User: The target is Selenoprotein F from Brassicaceae.

Target sequence: MKCCADDSEDSMSKITYSGAILEVCMRKLVFYPEIVGFIEEEKEKFPSVKVQYIFNSPPKLIMLDEDGEQKETIRIDNWKREHLLQYMREKVKPTSAS

Starting antibody Fv, numbered sequentially along each chain: VH: QVQLVQSGAEVKKPGSSVKVSCKASGGNFSKGTTSWVRQAPGQGLEWMGGIYLAADFTNYAQKFQGRVTITADESTSTAYMELSSLRSEDTAVYYCARKESFLEPFAFWGQGTLVTVSS VL: DIVMTQSPDSLAVSLGERATINCKSSQSLADGNGEKNYLAWYQQKPGQPPKLLIYWGDTRDSGVPDRFSGSGSGTDFTLTISSLQAEDVAVYYCQQDVLFPYTFGQGTKVEIK

The predicted pose of the binder on its target:
Amino acid sequence: MKCCADDSEDSMSKITYSGAILEVCMRKLVFYPEIVGFIEEEKEKFPSVKVQYIFNSPPKLIMLDEDGEQKETIRIDNWKREHLLQYMREKVKPTSAS
Amino acid sequence: QVQLVQSGAEVKKPGSSVKVSCKASGGNFSKGTTSWVRQAPGQGLEWMGGIYLAADFTNYAQKFQGRVTITADESTSTAYMELSSLRSEDTAVYYCARKESFLEPFAFWGQGTLVTVSS
Amino acid sequence: DIVMTQSPDSLAVSLGERATINCKSSQSLADGNGEKNYLAWYQQKPGQPPKLLIYWGDTRDSGVPDRFSGSGSGTDFTLTISSLQAEDVAVYYCQQDVLFPYTFGQGTKVEIK
Repeated sequence: MKCCADDSEDSMSKITYSGAILEVCMRKLVFYPEIVGFIEEEKEKFPSVKVQYIFNSPPKLIMLDEDGEQKETIRIDNWKREHLLQYMREKVKPTSAS
Repeated sequence: QVQLVQSGAEVKKPGSSVKVSCKASGGNFSKGTTSWVRQAPGQGLEWMGGIYLAADFTNYAQKFQGRVTITADESTSTAYMELSSLRSEDTAVYYCARKESFLEPFAFWGQGTLVTVSS
Repeated sequence: DIVMTQSPDSLAVSLGERATINCKSSQSLADGNGEKNYLAWYQQKPGQPPKLLIYWGDTRDSGVPDRFSGSGSGTDFTLTISSLQAEDVAVYYCQQDVLFPYTFGQGTKVEIK
């Protein structure tokens, strides 16, 4: 059954968010090269994702609904760049450019 | 090849301000960082601050906090450093320097801009 | 602030001989894995901007002659010029970019003996 058997349907039909805050400590970015790689090479694909700098904050994603309210917070300390990219593709509502 | 071309030398009076430009060609201006480093005559190198456009972040050495403003114009690939309330001690060559990524070194430097502060 | 201290302040070496410059930092320059040390070496000649020689402690920049090498880790680093040439007369700076504010050593002037 196409709509029920389509593996990409699960990722597209799951809870999605209108945006996210990528919260990090600027002084500690050198310790998270995967996150630096995402910020530099991938984040521009997600204009609704903003970087926020909090002193001593561990790296995390704060997922936002369409009213801008925080719905979920996820620690990403050990995430690979590709995992972060894939998560954003699946969970953040895309723009028409992609 | 990344190239950085700075604005020309300036002579300033104490209490005034100076704004130095740094135009980049080549590379991806928005991905890397641009910093400003100064060198007083016969002295060493001193990092003043930098701008990291990809992360929407600007940072200043505490010594210059409140007197320095670093900005960038992505459409012209140009970074700017403005230093206010100039004193004779601010007489120096001012360099812009770029990292092509936050984790990379300052591989590219402008030619330097001499700012002379005298009464 | 991370204090960068170079030794010696000046160095006179005969042509073809080895020059050794040391740099100590007040804090570790290593990343969390210890894989990279955010330490760079620059050469500066009069009237010129600094030129990158070595980055990440031991990696030679493109186009830099093989006689330049970097070594060390953590807080102790060395720049070695294996066979000093006349064009190597300059001031050499170490620099850390692991933590803001980025800081430089005071410089080491290398001259021909």

Advisor: Nothing here is measured: the structures and all effects on binding come from a model's predictions.

User: With H: and L: marking the antibody's heavy and light chains, and target residues left unprefixed, what does H:K31M do?

Advisor: The calculation strongly disfavors it. In the parent, the best design so far, H:K31 of CDR-H1 lies against E40 and E41 and forms a salt bridge with E41. Methionine has similar reach but no charge, and the model cannot place this variant on the target reliably. The lost charge pairing is the likely cause.

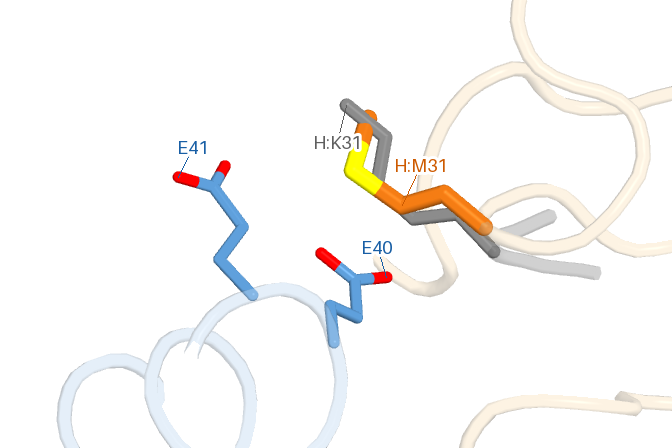
H:K31M beside E40 and E41, with the old side chain in gray, the new one in orange and target residues in blue. Dashes in these pictures mark polar contacts in a single prediction; a bond that most other predictions lack is treated as absent in the text.

User: What about L:F100E in CDR-L3?

Advisor: Predicted binding is essentially unchanged. L:F100 rests against M26, whereas the glutamate leaves M26 and only grazes R27. Elsewhere, H:F102 picks up V30. The ring's contact with M26 appears dispensable, and the acid brings no evident benefit. The parent stays.

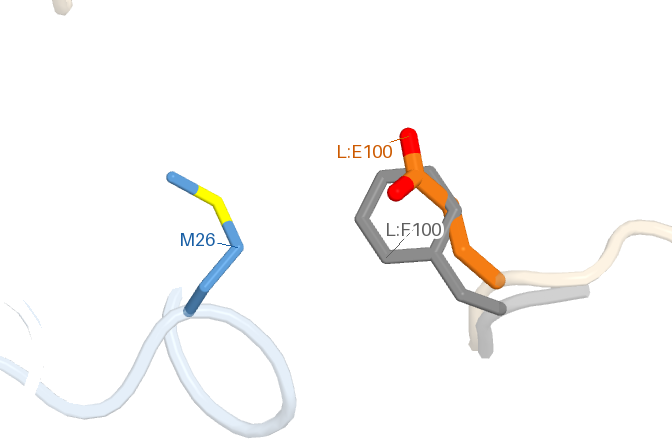
L:F100E, shown with target M26.

User: How does H:K31L fare?

Advisor: It is a far poorer predicted binder. The lysine's salt bridge to E41 is no longer possible, and again no dependable arrangement of the complex emerges. Both a flexible and a branched hydrophobic side chain fall short here, which suggests that this acidic stretch of helix needs a positive partner.

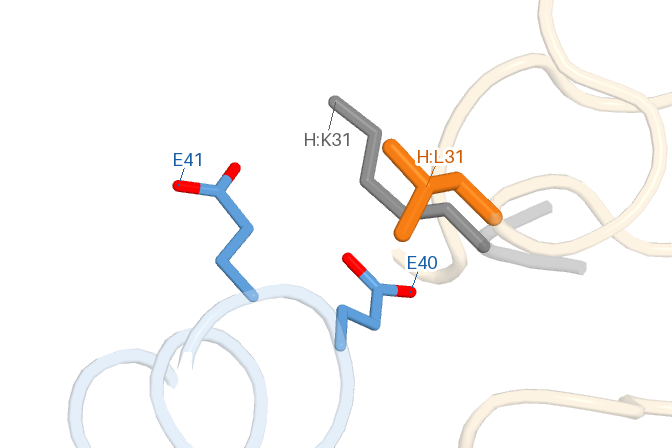
H:K31L next to target E40 and E41.

User: And H:F57I, in CDR-H2?

Advisor: The calculation has no real preference. Isoleucine touches M26 and Y53, just as phenylalanine does, although H:A54 slips away from E40 and H:F102 from M26. An aromatic ring seems unnecessary for covering this spot, but the edit offers no advantage and is not kept.

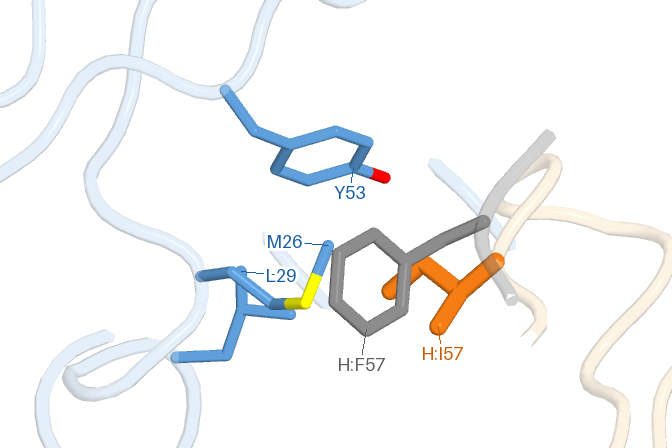
H:F57I among target M26, L29 and Y53.

User: What happens with H:S30R and H:F57Y together?

Advisor: This variant is a better predicted binder and becomes the parent. H:S30 in CDR-H1 has no stable contact with the target, while the arginine reaches E44, lying against it and forming a salt bridge. H:Y57 keeps the phenylalanine's partners, M26 and Y53, and H:F102 adds V30. The new charge pair is a plausible explanation, but the edits arrive together, so neither can be given the credit.

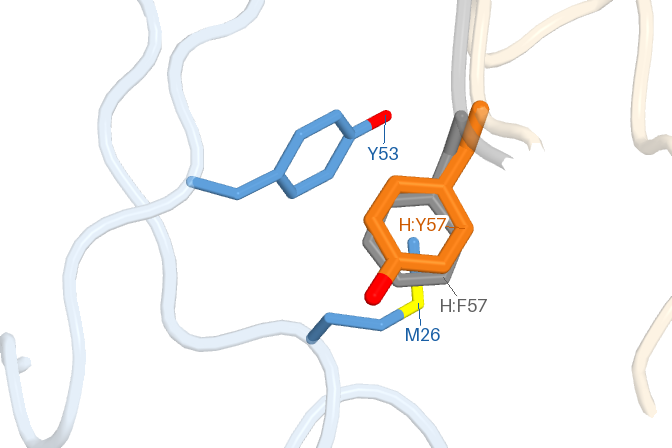
H:F57Y, shown with target M26 and Y53.

User: What does L:G32L do in CDR-L1?

Advisor: The calculation favors it, and it is carried forward. Glycine, having no side chain, hardly reaches the target's F31, whereas leucine settles against that ring. L:V98 also meets F31, while L:D31 loses its contact there. Covering an aromatic side chain with a hydrophobic one probably accounts for the gain.

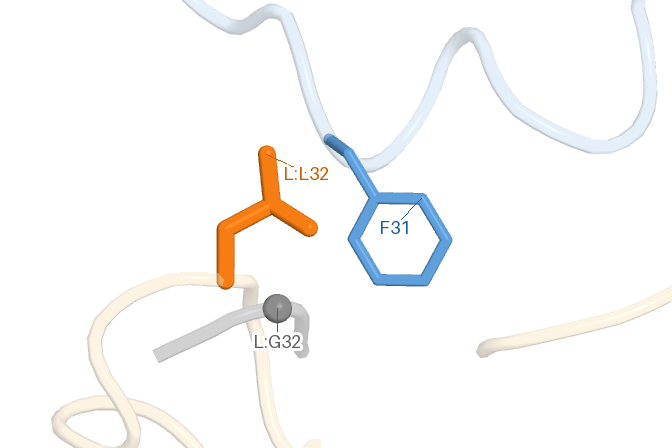
L:G32L beside target F31.

User: How about H:L103F in CDR-H3?

Advisor: That edit is heavily disfavored by the calculation. Phenylalanine touches the same V30, P33 and V36 as leucine, and L:V98 gains a contact with V30, but H:S101 loses its hydrogen bond to E40. The bulkier ring may shift the loop enough to disturb that nearby bond. Keeping the same neighbors evidently need not mean fitting equally well, and leucine stays.

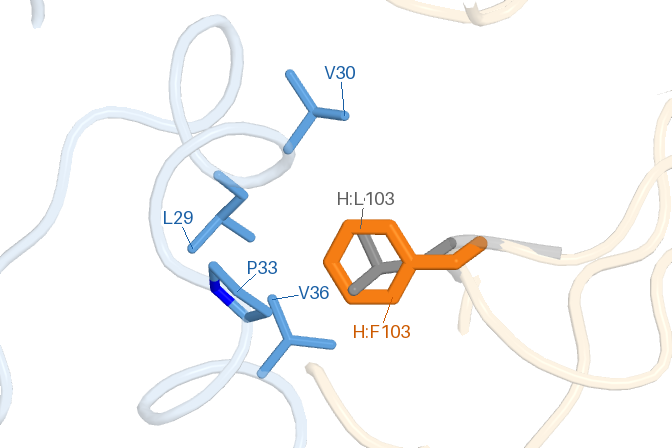
H:L103F with target L29, V30, P33 and V36.

User: What comes of H:Y52W in CDR-H2?

Advisor: It gives a better predicted binder, which becomes the new parent. H:Y52 contacts only E40, lying against it and hydrogen bonding to it. Tryptophan preserves both interactions and also spreads over M26, L29 and V36, though L:V98 lets go of F31. The indole probably suits this position because it offers a hydrogen bond donor to the acid and a broad face to the hydrophobic patch beside it.

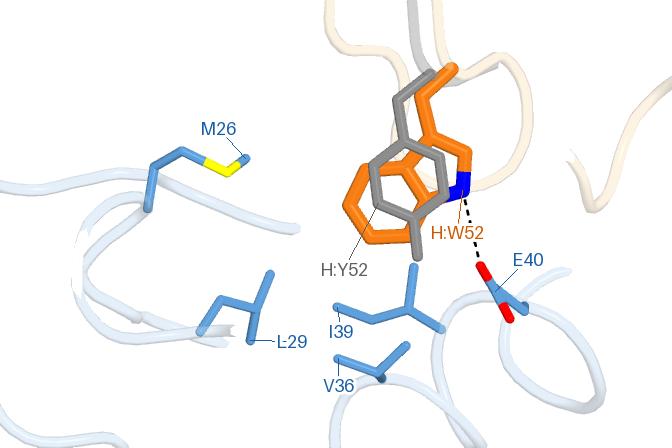
H:Y52W surrounded by target M26, L29, V36, I39 and E40.

User: Does H:R30K change anything?

Advisor: The variant and the parent come out about level in the calculation. Lysine forms the salt bridge with E44 that arginine makes, and L:V98 returns to F31. Either positive side chain appears to serve, so the parent keeps its arginine.

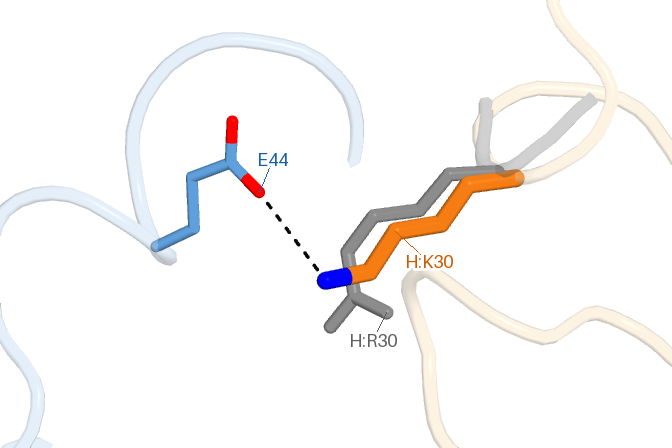
H:R30K beside target E44.

User: What about combining H:Y57W with L:L32Y?

Advisor: The pair is disfavored by the calculation and is dropped. H:W57 still meets M26 and Y53, and L:Y32 still meets F31. Elsewhere, H:W52 gains I39 and L:V98 gains F31, while H:A54 loses E40. Both new side chains are larger, so crowding is possible, but the contacts give no clear cause and this variant cannot separate the two edits.

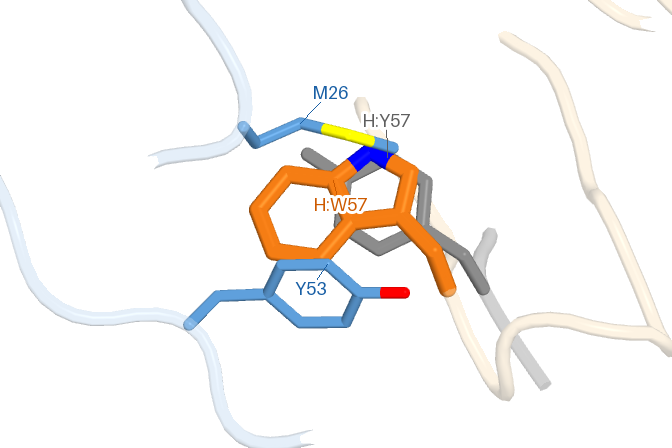
H:Y57W, shown with target M26 and Y53.

User: How does L:L99I in CDR-L3 compare with the parent?

Advisor: It is neither a better nor a poorer predicted binder. Isoleucine lies against R27 as leucine does, and L:V98 touches F31. Moving the side chain's branch point seems to matter little here, and the edit is not adopted.

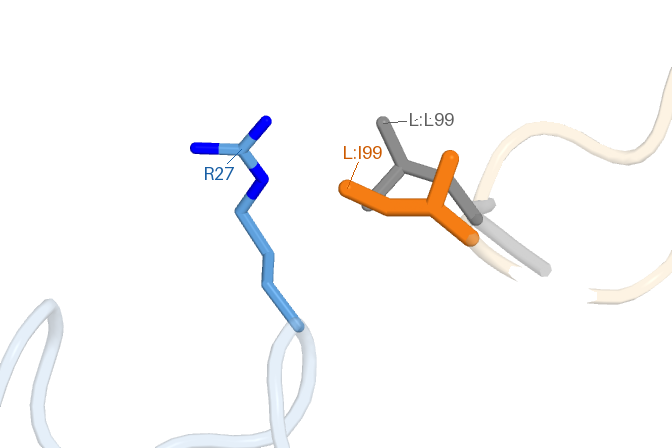
L:L99I next to target R27.

User: And L:F100Y?

Advisor: The calculation is indifferent to it. Tyrosine keeps the ring's contact with M26, and its hydroxyl finds no new partner. Since glutamate is also tolerated, this position probably contributes little. L:F100 remains.

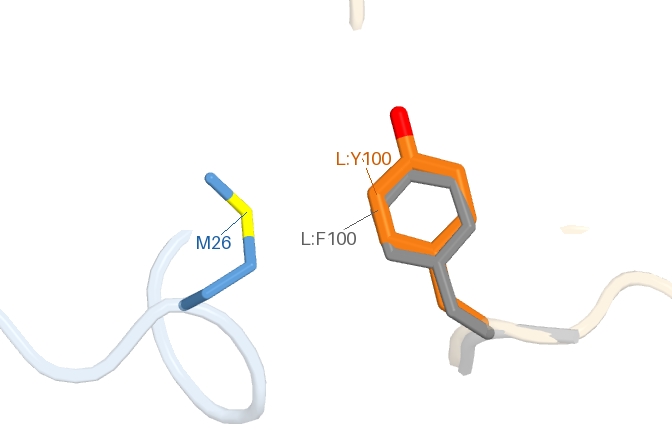
L:F100Y beside target M26.

User: What is the result of H:Y57F together with H:F102Y?

Advisor: A poorer predicted binder results, so neither edit is kept. H:F57 contacts M26 and Y53, as the tyrosine does. In CDR-H3, H:F102 nestles among M26, L29, V30 and V36. Tyrosine there retains V30, V36 and the backbone hydrogen bond to E40, but gives up M26 and L29. A hydroxyl may be unwelcome in such nonpolar surroundings, although removing the hydroxyl from H:Y57 could also contribute.

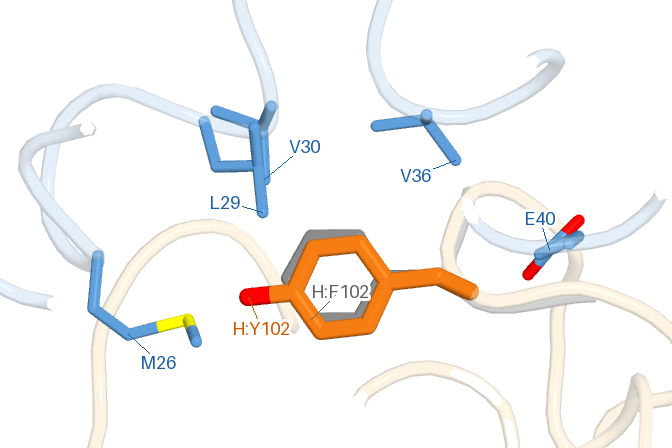
H:F102Y with target M26, L29, V30, V36 and E40.

User: What does H:Y57W do on its own?

Advisor: The calculation disfavors it, and tyrosine stays. Tryptophan has the same partners, M26 and Y53, so the contacts do not explain the drop. The indole may simply be too large for a spot that accommodates isoleucine, phenylalanine and tyrosine. This edit could account for the decline seen when it is paired with L:L32Y, whose own effect remains unknown.

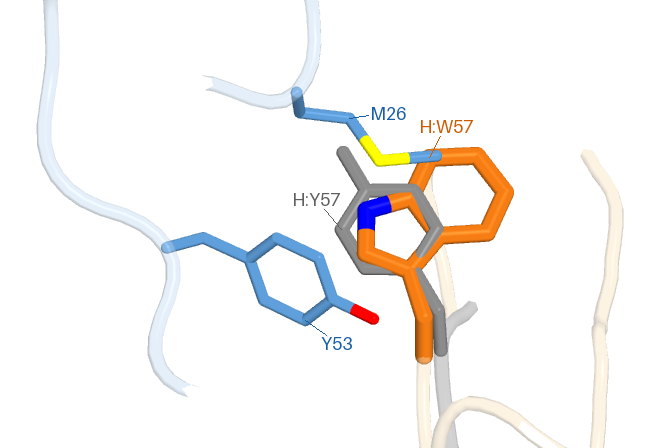
H:Y57W between target M26 and Y53.

User: How does H:S101Y in CDR-H3 turn out?

Advisor: This variant is a poorer predicted binder than the parent. Serine hydrogen bonds to E40, while tyrosine merely leans on it. H:W52 also loses its hydrogen bond to E40, H:A54 loses its contact with that residue, and H:F102 leaves L29. New contacts from H:W52 to I39 and from L:V98 to F31 apparently do not compensate. The large ring probably disrupts the arrangement around E40, so serine is retained.

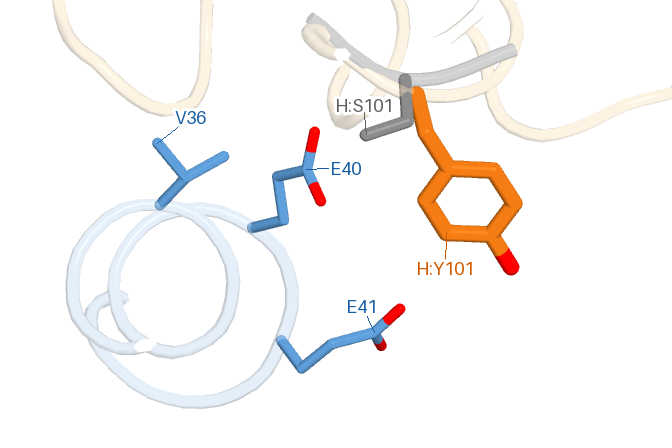
H:S101Y near target V36, E40 and E41.

User: What about L:L99V?

Advisor: Predicted binding holds about steady, and the parent is unchanged. The shorter valine still reaches R27. With leucine, isoleucine and valine all behaving alike, this contact seems insensitive to the exact aliphatic shape.

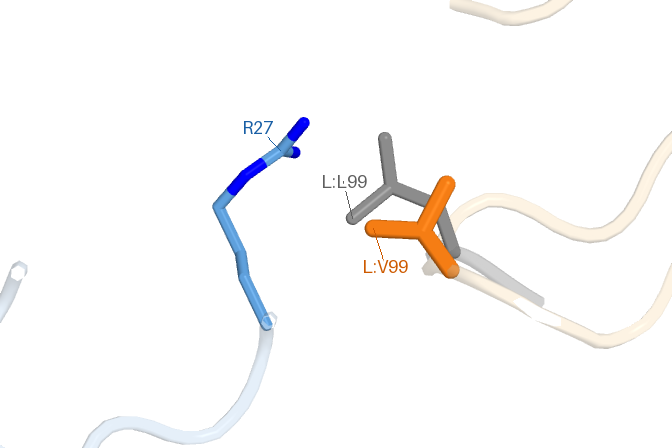
L:L99V beside target R27.

User: Which design is best overall?

Advisor: The one carrying H:S30R, H:Y52W, H:F57Y and L:G32L. It is a far better predicted binder than the starting antibody, and the model is confident about its interface.

Final sequence: VH: QVQLVQSGAEVKKPGSSVKVSCKASGGNFRKGTTSWVRQAPGQGLEWMGGIWLAADYTNYAQKFQGRVTITADESTSTAYMELSSLRSEDTAVYYCARKESFLEPFAFWGQGTLVTVSS VL: DIVMTQSPDSLAVSLGERATINCKSSQSLADLNGEKNYLAWYQQKPGQPPKLLIYWGDTRDSGVPDRFSGSGSGTDFTLTISSLQAEDVAVYYCQQDVLFPYTFGQGTKVEIK

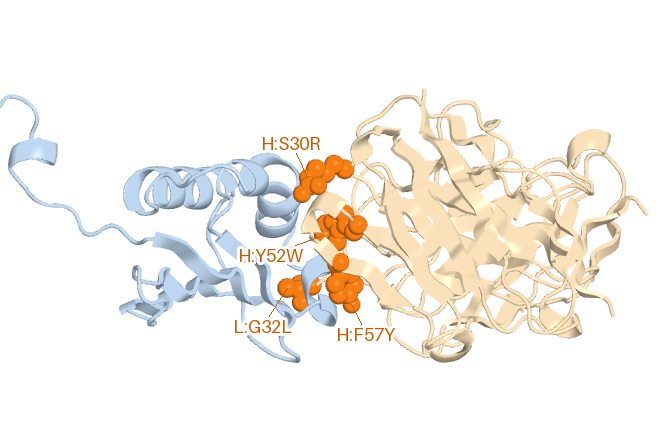
The whole final complex, with the target in pale blue, the binder in pale orange and the side chains that differ from the start as orange spheres.

User: What does this target want from a binder?

Advisor: The predictions favor positive charge opposite its acidic helix and well-fitted hydrophobic side chains on the neighboring nonpolar patch. H:K31 pairs with E41, and arginine or lysine at H:30 pairs with E44. E40 accepts hydrogen bonds from the small H:S101, from H:W52 and from the backbone of H:F102.

On the patch formed by M26, L29, V30, P33 and V36, the favored set is tryptophan at H:52, phenylalanine at H:102 and leucine at H:103. Leucine at L:32 covers F31, and tyrosine at H:57 fits against M26 and Y53, where somewhat smaller hydrophobic residues also seem workable. L:99 and L:100 accept every substitution tried without a predicted gain.

The predictions argue most strongly against a neutral hydrophobic residue at H:31 and phenylalanine at H:103. They also disfavor tyrosine at H:101, tryptophan at H:57 and, less certainly, tyrosine at H:102. Added bulk is favored where it reaches more hydrophobic surface while leaving the hydrogen bonds to E40 intact.